# Mutating a nanobody against a histidine kinase

The target is a histidine kinase from Desulfobacterales.

Target sequence: MENIDDLKKRLEVLGDKIREVKKRLPAHSVKPHQLMSLFELEDEYDDVLLKIRKIKQGQQGGRTTTTT

Starting nanobody, numbered sequentially along its chain: QVQLQESGGGLVQPGGSLRLSCAASGFTVGLVTMGWFRQAPGKEREFVAASNSRRGSANYADSVKGRFTISTDNAKNTVYLQMNSLNSGDTAVYYCAAVYTDDYGVTDPSEYDYWGQGTQVTVSS

Predicted complex (target, then binder):
Amino acid sequence: MENIDDLKKRLEVLGDKIREVKKRLPAHSVKPHQLMSLFELEDEYDDVLLKIRKIKQGQQGGRTTTTT
Amino acid sequence: QVQLQESGGGLVQPGGSLRLSCAASGFTVGLVTMGWFRQAPGKEREFVAASNSRRGSANYADSVKGRFTISTDNAKNTVYLQMNSLNSGDTAVYYCAAVYTDDYGVTDPSEYDYWGQGTQVTVSS
């Protein structure tokens, strides 16, 4: 089960990992495995953002109003 | 336990400057879209500025573009709004807001999850 609070906590963990990877990147001559690690983390971050957006859209679901 | 606390408001003469601060706790400002909104008496809350550090960009309302600058200090987990060339139309309560998204084009207040309590800015002679 994915609730919004757990997803936000996951984003904070991913953000910390992304920051640590970026700190270790050299100013030049970045190696391929360093880029792949960063891309995988950024991709997971974007996936979690999408999950949050979908949950919020479901919580904002439309109402049906009956008119006489 | 997310908290946003605005500060730096006050009374200023036309043409003056103020810098508002928004100290955040319970989340990292660099991971969300941060926004500034304002509400004048008798009006609805309106968009002022938003930024997202992952995207490295900011969005401004037309009425403040060129005069206001949003910025962040990730070490202090704080967002700023530098307001220059202030005029009477800028008098309002200013609110800091946040939402987990990478979209900095979010200008509707209903898109933001977290809000501060506001700080008053008054531009008058």

All structures and binding changes here are computer predictions, not laboratory measurements.

## Arg54 to Lys

Problem: The nanobody's Arg54, in CDR2, forms salt bridges with target Glu42 and Asp46 and rests against Tyr45. Can Lys stand in?

Solution: The variant ranks worse, so the starting design remains the current lead. Lys54 pairs only with Asp46, the pose shifts, and binder Thr28 loses its hydrogen bonds to target Glu12. Arginine's broader charged group probably spans the acidic patch better.

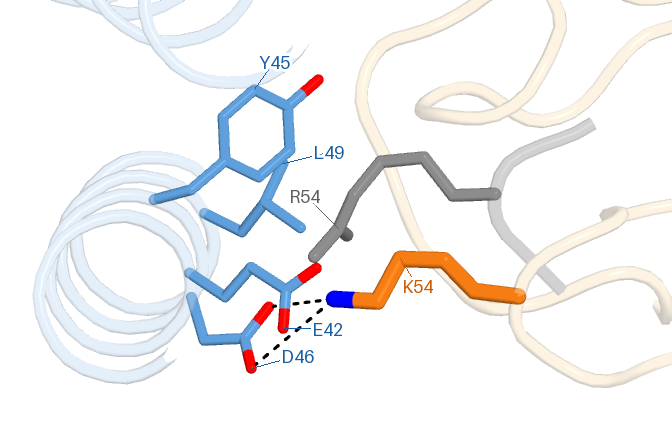
Arg54 to Lys, with the old side chain gray, the new one orange, and target Glu42, Tyr45, Asp46 and Leu49 blue. Only one of the repeated predictions is pictured each time, with dashes for its possible hydrogen bonds; the text counts only contacts that most of the models share.

## Thr107 to Leu

Problem: Thr107, in CDR3, has no lasting contact with the target. Does changing it to Leu matter?

Solution: This variant is predicted to bind better and becomes the current lead. Leu107 also stays off the target, so contacts do not explain the gain.

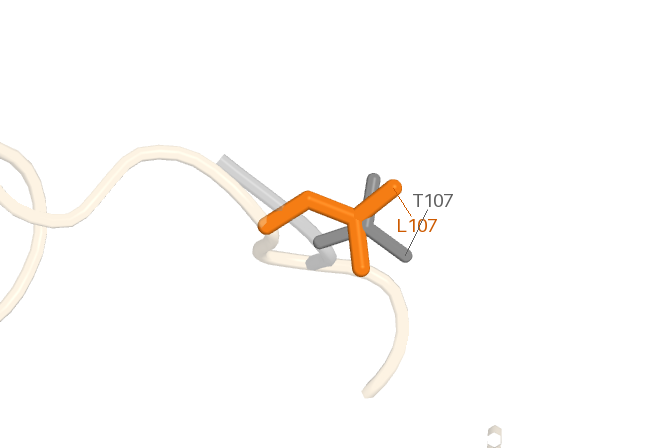
Thr107 to Leu, with no target residue close enough to draw.

## Gly30 to Ser and Asp103 to Glu

Problem: Gly30 in CDR1 has no regular target partner, while Asp103 in CDR3 grazes target Arg53. How do Ser30 and Glu103 fare?

Solution: The pair ranks better and is carried forward. Glu103 lies against Arg53 and forms a salt bridge with it, while Ser30 finds no partner. Glutamate's extra reach is a plausible cause, though neither mutation is tested alone.

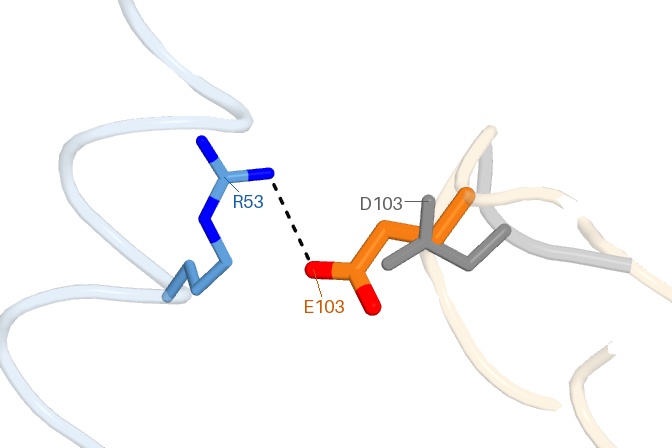
Asp103 to Glu beside target Arg53.

## Leu31 to Asn and Tyr100 to His

Problem: Leu31 in CDR1 nestles against target Glu12, Gly15 and Tyr45. Tyr100 in CDR3 covers target Lys8 and Leu11 and hydrogen-bonds to Glu12. What happens with Asn31 and His100?

Solution: Predicted binding is far worse, and no reliable pose emerges. Smaller or more polar side chains may cover this helical surface poorly, but either mutation could be responsible.

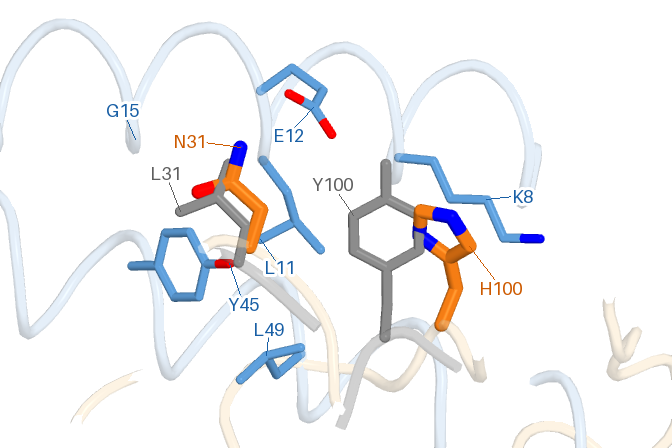
Leu31 to Asn and Tyr100 to His, overlaid on the earlier pose, near target Lys8, Leu11, Glu12 and Tyr45.

## Gly56 to Ser and Ala58 to Thr

Problem: Neither Gly56 nor Ala58, both in CDR2, steadily touches the target. What do Ser56 and Thr58 bring?

Solution: The variant ranks better, and both mutations join the current lead. Neither new residue engages the target, so any effect is presumably indirect, perhaps through loop shape.

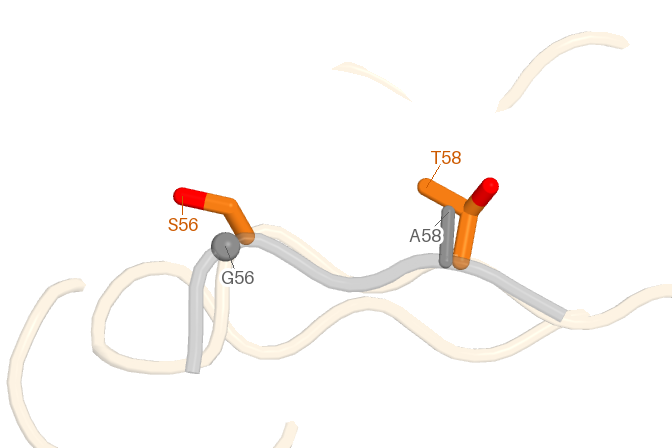
Gly56 to Ser and Ala58 to Thr, with no target residue near enough to show.

## Phe27 to Asn and Arg54 to Leu

Problem: Phe27 in CDR1 brushes target Glu12, and binder Arg54 pairs with target Glu42 and Asp46. How do Asn27 and Leu54 compare?

Solution: They rank far worse, and the nanobody cannot be placed with confidence. Leucine cannot form salt bridges, a likely cost, and Asn27 may add to it.

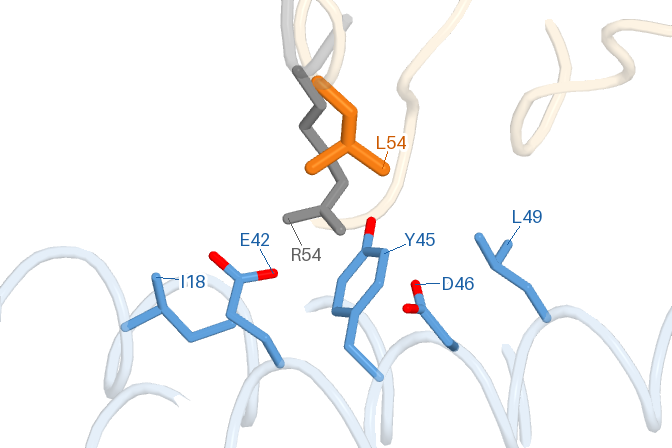
Arg54 to Leu, overlaid on the earlier pose, near target Ile18, Glu42, Tyr45 and Asp46.

## Val99 to Ala and Glu103 to Asp

Problem: In CDR3, Val99 lightly touches target Lys56 and Glu103 pairs with target Arg53. What follows from shortening them to Ala and Asp?

Solution: The variant is predicted to bind far worse. Neither shorter residue keeps a stable contact. This fits a need for reach at position 103, although Ala99 may share the blame.

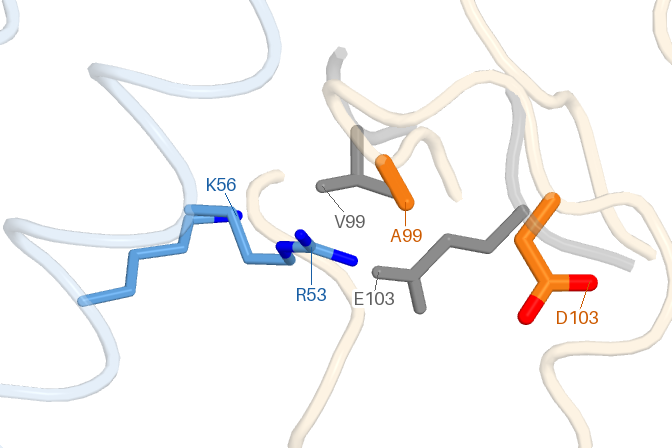
Glu103 to Asp and Val99 to Ala, with target Arg53 and Lys56.

## Ser56 to Gly and Asp102 to Tyr

Problem: Binder Ser56 has no target partner. Asp102 in CDR3 leans on target Leu49, close to the like charge of Asp46. How do Gly56 and Tyr102 rank?

Solution: They rank far worse. Tyr102 keeps the Leu49 contact and removes the charge clash, but the pose moves. Its bulk, the loss of Ser56, or both may outweigh that relief.

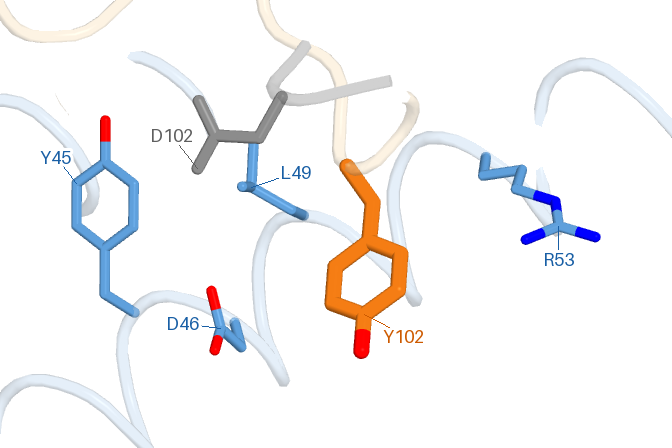
Asp102 to Tyr among target Tyr45, Asp46, Leu49 and Arg53.

## Phe27 to Trp and Tyr114 to Gly

Problem: Binder Phe27 skims target Glu12, while Tyr114 in CDR3 rests on target Lys8 and hydrogen-bonds to it. What do Trp27 and Gly114 do?

Solution: Binding is predicted to be much worse. Neither new residue holds the target, and binder Thr28 slides from target Glu12 to Gly15 and Arg19. Removing the tyrosine may release an anchor, or the larger Trp may disturb CDR1.

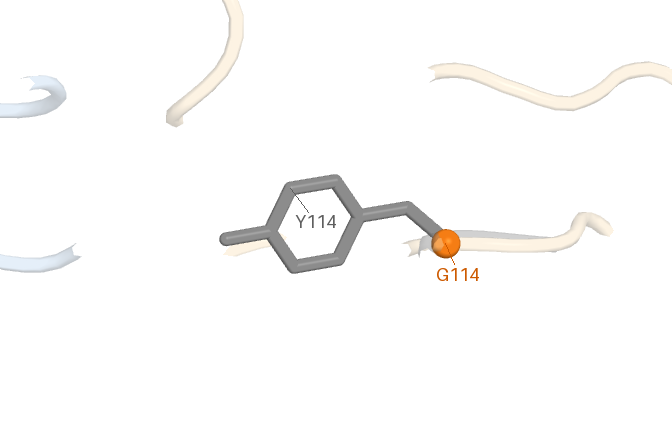
Tyr114 to Gly, with the old binder overlaid on the new pose and no target residue close enough to draw.

## Arg54 to Lys and Asp113 to Met

Problem: Binder Arg54 bridges target Glu42 and Asp46, and Asp113 in CDR3 bridges target Lys8 and Lys56. Can Lys54 and Met113 serve instead?

Solution: This variant ranks far worse and yields no trustworthy pose. Lys54 is already unfavorable alone, and neutral Met probably adds to the cost by leaving the target's lysines without a countercharge.

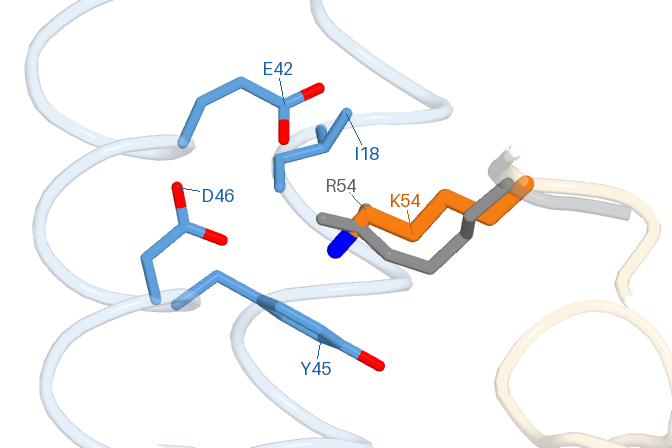
Arg54 to Lys, overlaid on the earlier pose, near target Ile18, Glu42, Tyr45 and Asp46.

## Arg54 to Leu

Problem: Binder Arg54 combines salt bridges with packing against target Tyr45. What happens when Leu54 is the only mutation?

Solution: The nanobody is predicted to bind far worse. Leu54 meets target Ile18 and Tyr45 in a shifted pose, but the salt bridges vanish, as does binder Tyr100's hydrogen bond to target Glu12. Hydrophobic contact apparently cannot replace charge pairing here.

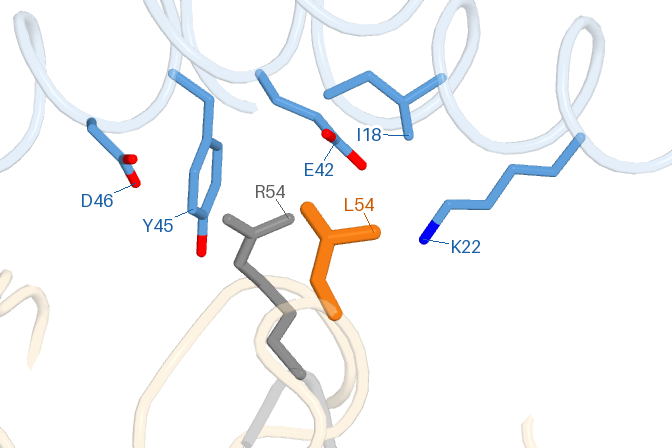
Arg54 to Leu with target Ile18, Lys22, Glu42, Tyr45 and Asp46.

## Asp113 to Glu and Tyr114 to Pro

Problem: Binder Asp113 and Tyr114 both hold target Lys8, and Asp113 also reaches target Lys56. How do Glu113 and Pro114 fare?

Solution: They rank far worse, and the pose is uncertain. Glu keeps the charge, whereas Pro removes the aromatic ring and restricts the backbone. Proline seems the likelier cause, but this is not isolated.

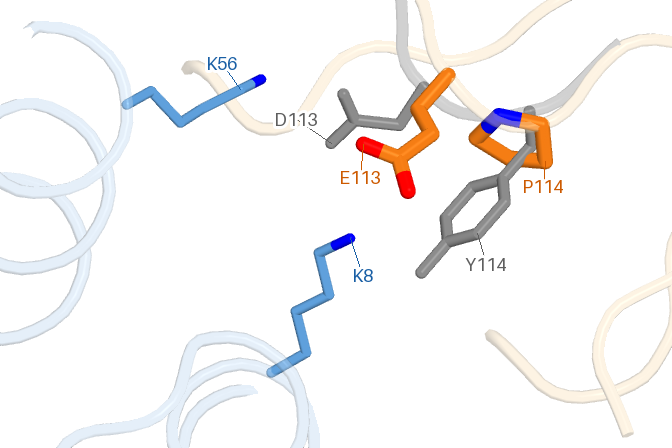
Asp113 to Glu and Tyr114 to Pro, overlaid on the earlier pose, with target Lys8 and Lys56.

## Arg54 to Ala and Val99 to Met

Problem: Binder Arg54 pairs with target Glu42 and Asp46, and binder Val99 just reaches target Lys56. What about Ala54 and Met99?

Solution: Predicted binding is much worse, with no dependable placement. Alanine offers neither charge nor reach, which fits the other Arg54 replacements. The role of Met99 is unresolved.

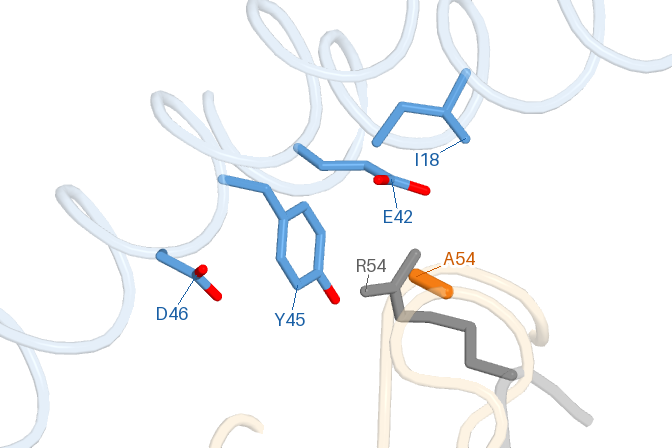
Arg54 to Ala near target Ile18, Glu42, Tyr45 and Asp46.

## Leu31 to Tyr and Glu103 to Tyr

Problem: Binder Leu31 sits against target Glu12, Gly15 and Tyr45, and binder Glu103 pairs with target Arg53. What if both become Tyr?

Solution: The variant ranks worse. Tyr31 adds hydrogen bonds to target Asp16, Arg19 and the backbone of Gly15, but Tyr103 lets go of Arg53. The new bonds may not repay the lost salt bridge and Tyr45 packing.

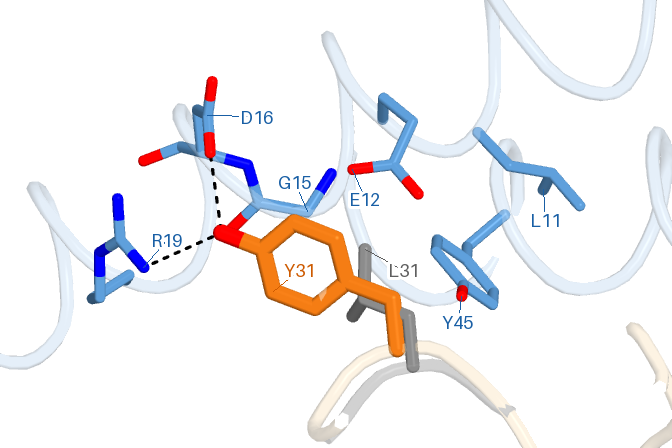
Leu31 to Tyr with target Glu12, Gly15, Asp16, Arg19 and Tyr45.

## Leu31 to Arg and Tyr100 to Trp

Problem: Binder Leu31 and Tyr100 both press on the target helix around Glu12. How do the larger Arg31 and Trp100 compare?

Solution: They rank far worse, and no convincing complex is predicted. Crowding against the helix is a possible reason, though their effects cannot be separated.

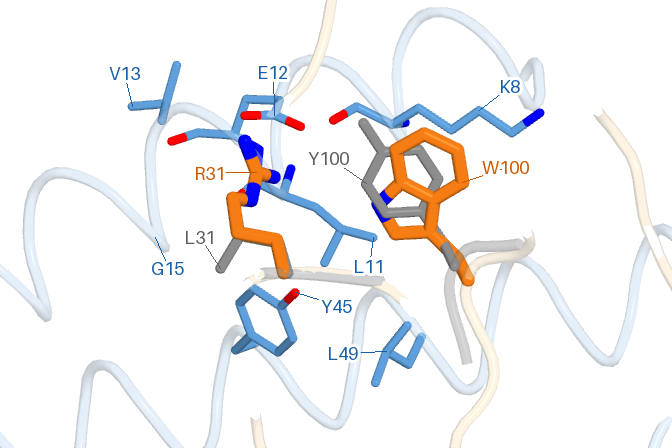
Leu31 to Arg and Tyr100 to Trp, overlaid on the earlier pose, near target Lys8, Leu11, Glu12, Gly15 and Tyr45.

## Leu31 to Ile

Problem: Binder Leu31 contacts target Glu12, Gly15 and Tyr45. Does its isomer Ile behave differently?

Solution: It is predicted to bind worse. Ile31 keeps Glu12 and Tyr45 but trades Gly15 for target Leu11. Leucine's shape probably better fills the space above the glycine.

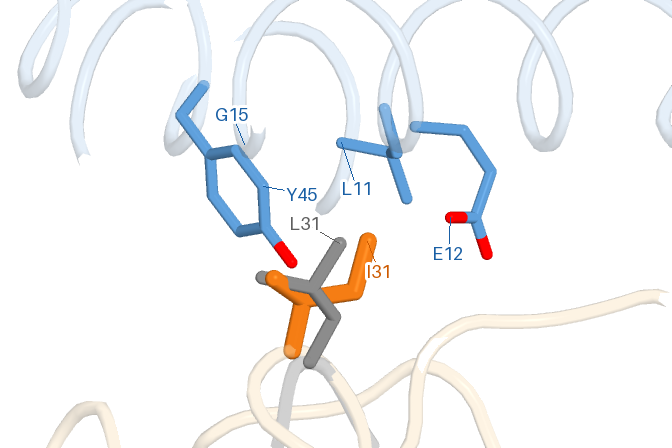
Leu31 to Ile with target Leu11, Glu12, Gly15 and Tyr45.

## Arg54 to Leu and Tyr114 to Arg

Problem: Binder Arg54 holds target Glu42 and Asp46, and binder Tyr114 holds target Lys8. What results from Leu54 with Arg114?

Solution: The combination ranks far worse. In a displaced pose, Leu54 touches target Ile18, Lys22 and Tyr45, while Arg114 brings positive charge next to Lys8. Binder Arg55 picks up Asp46, apparently too little to offset the lost contacts and likely repulsion.

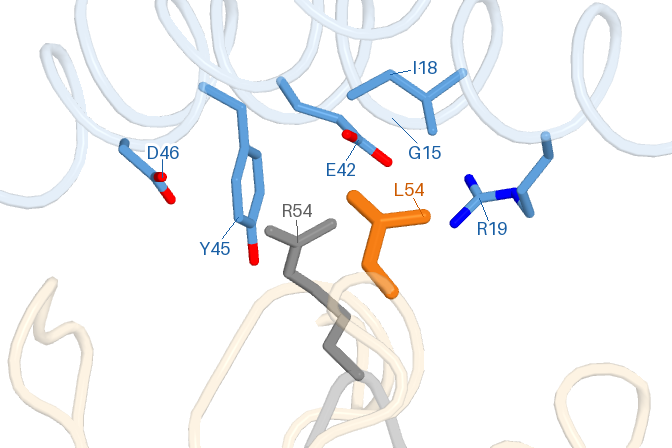
Arg54 to Leu among target Ile18, Arg19, Glu42, Tyr45 and Asp46.

## Phe27 to Ile

Problem: Binder Phe27 makes glancing contact with target Glu12. What does Ile change?

Solution: This variant is predicted to bind far worse. Ile27 touches Glu12 just as lightly, so the contacts offer no explanation. The aromatic ring may support CDR1 from within.

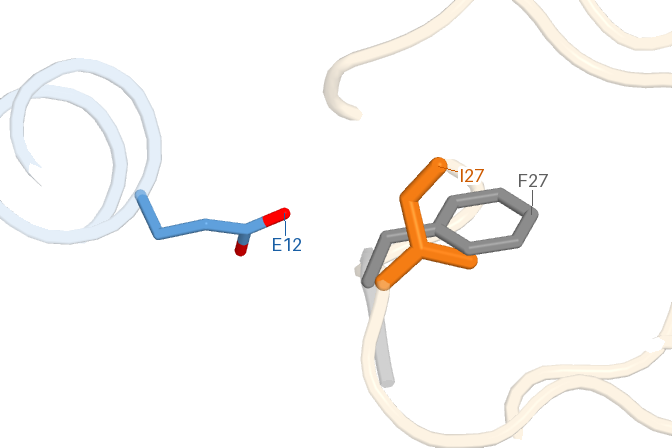
Phe27 to Ile beside target Glu12.

## What this target wants

The best design carries Gly30 to Ser, Gly56 to Ser, Ala58 to Thr, Asp103 to Glu and Thr107 to Leu. It ranks far better than the start, with a confidently predicted interface.

Its sequence: QVQLQESGGGLVQPGGSLRLSCAASGFTVSLVTMGWFRQAPGKEREFVAASNSRRSSTNYADSVKGRFTISTDNAKNTVYLQMNSLNSGDTAVYYCAAVYTDEYGVLDPSEYDYWGQGTQVTVSS

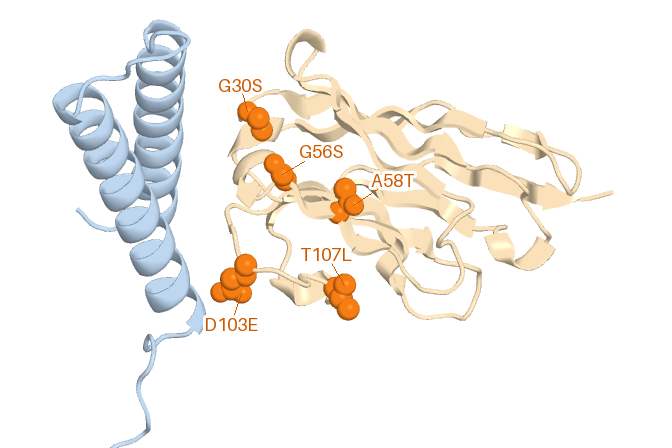
The final complex, with the target pale blue, the binder pale orange, and side chains that differ from the start as orange spheres.

The predictions favor a binder that matches the charges on the target's helices: Arg54 for target Glu42 and Asp46, a long acidic side chain at 103 for target Arg53, and Asp113 for target Lys8 and Lys56. They also favor snug packing, with Leu31 over target Gly15 and Tyr45, Tyr100 over target Leu11 and Glu12, and Tyr114 against target Lys8. Binder Thr28, never mutated, hydrogen-bonds to Glu12.

Single mutations argue against Lys or Leu at binder position 54 and Ile at 27 or 31. Paired mutations suggest, less firmly, avoiding a shorter acid at 103, bulk at 102, or replacements for Tyr100, Asp113 and Tyr114. Positions away from the contacts matter too: the predictions favor Leu107, and Ser56 together with Thr58.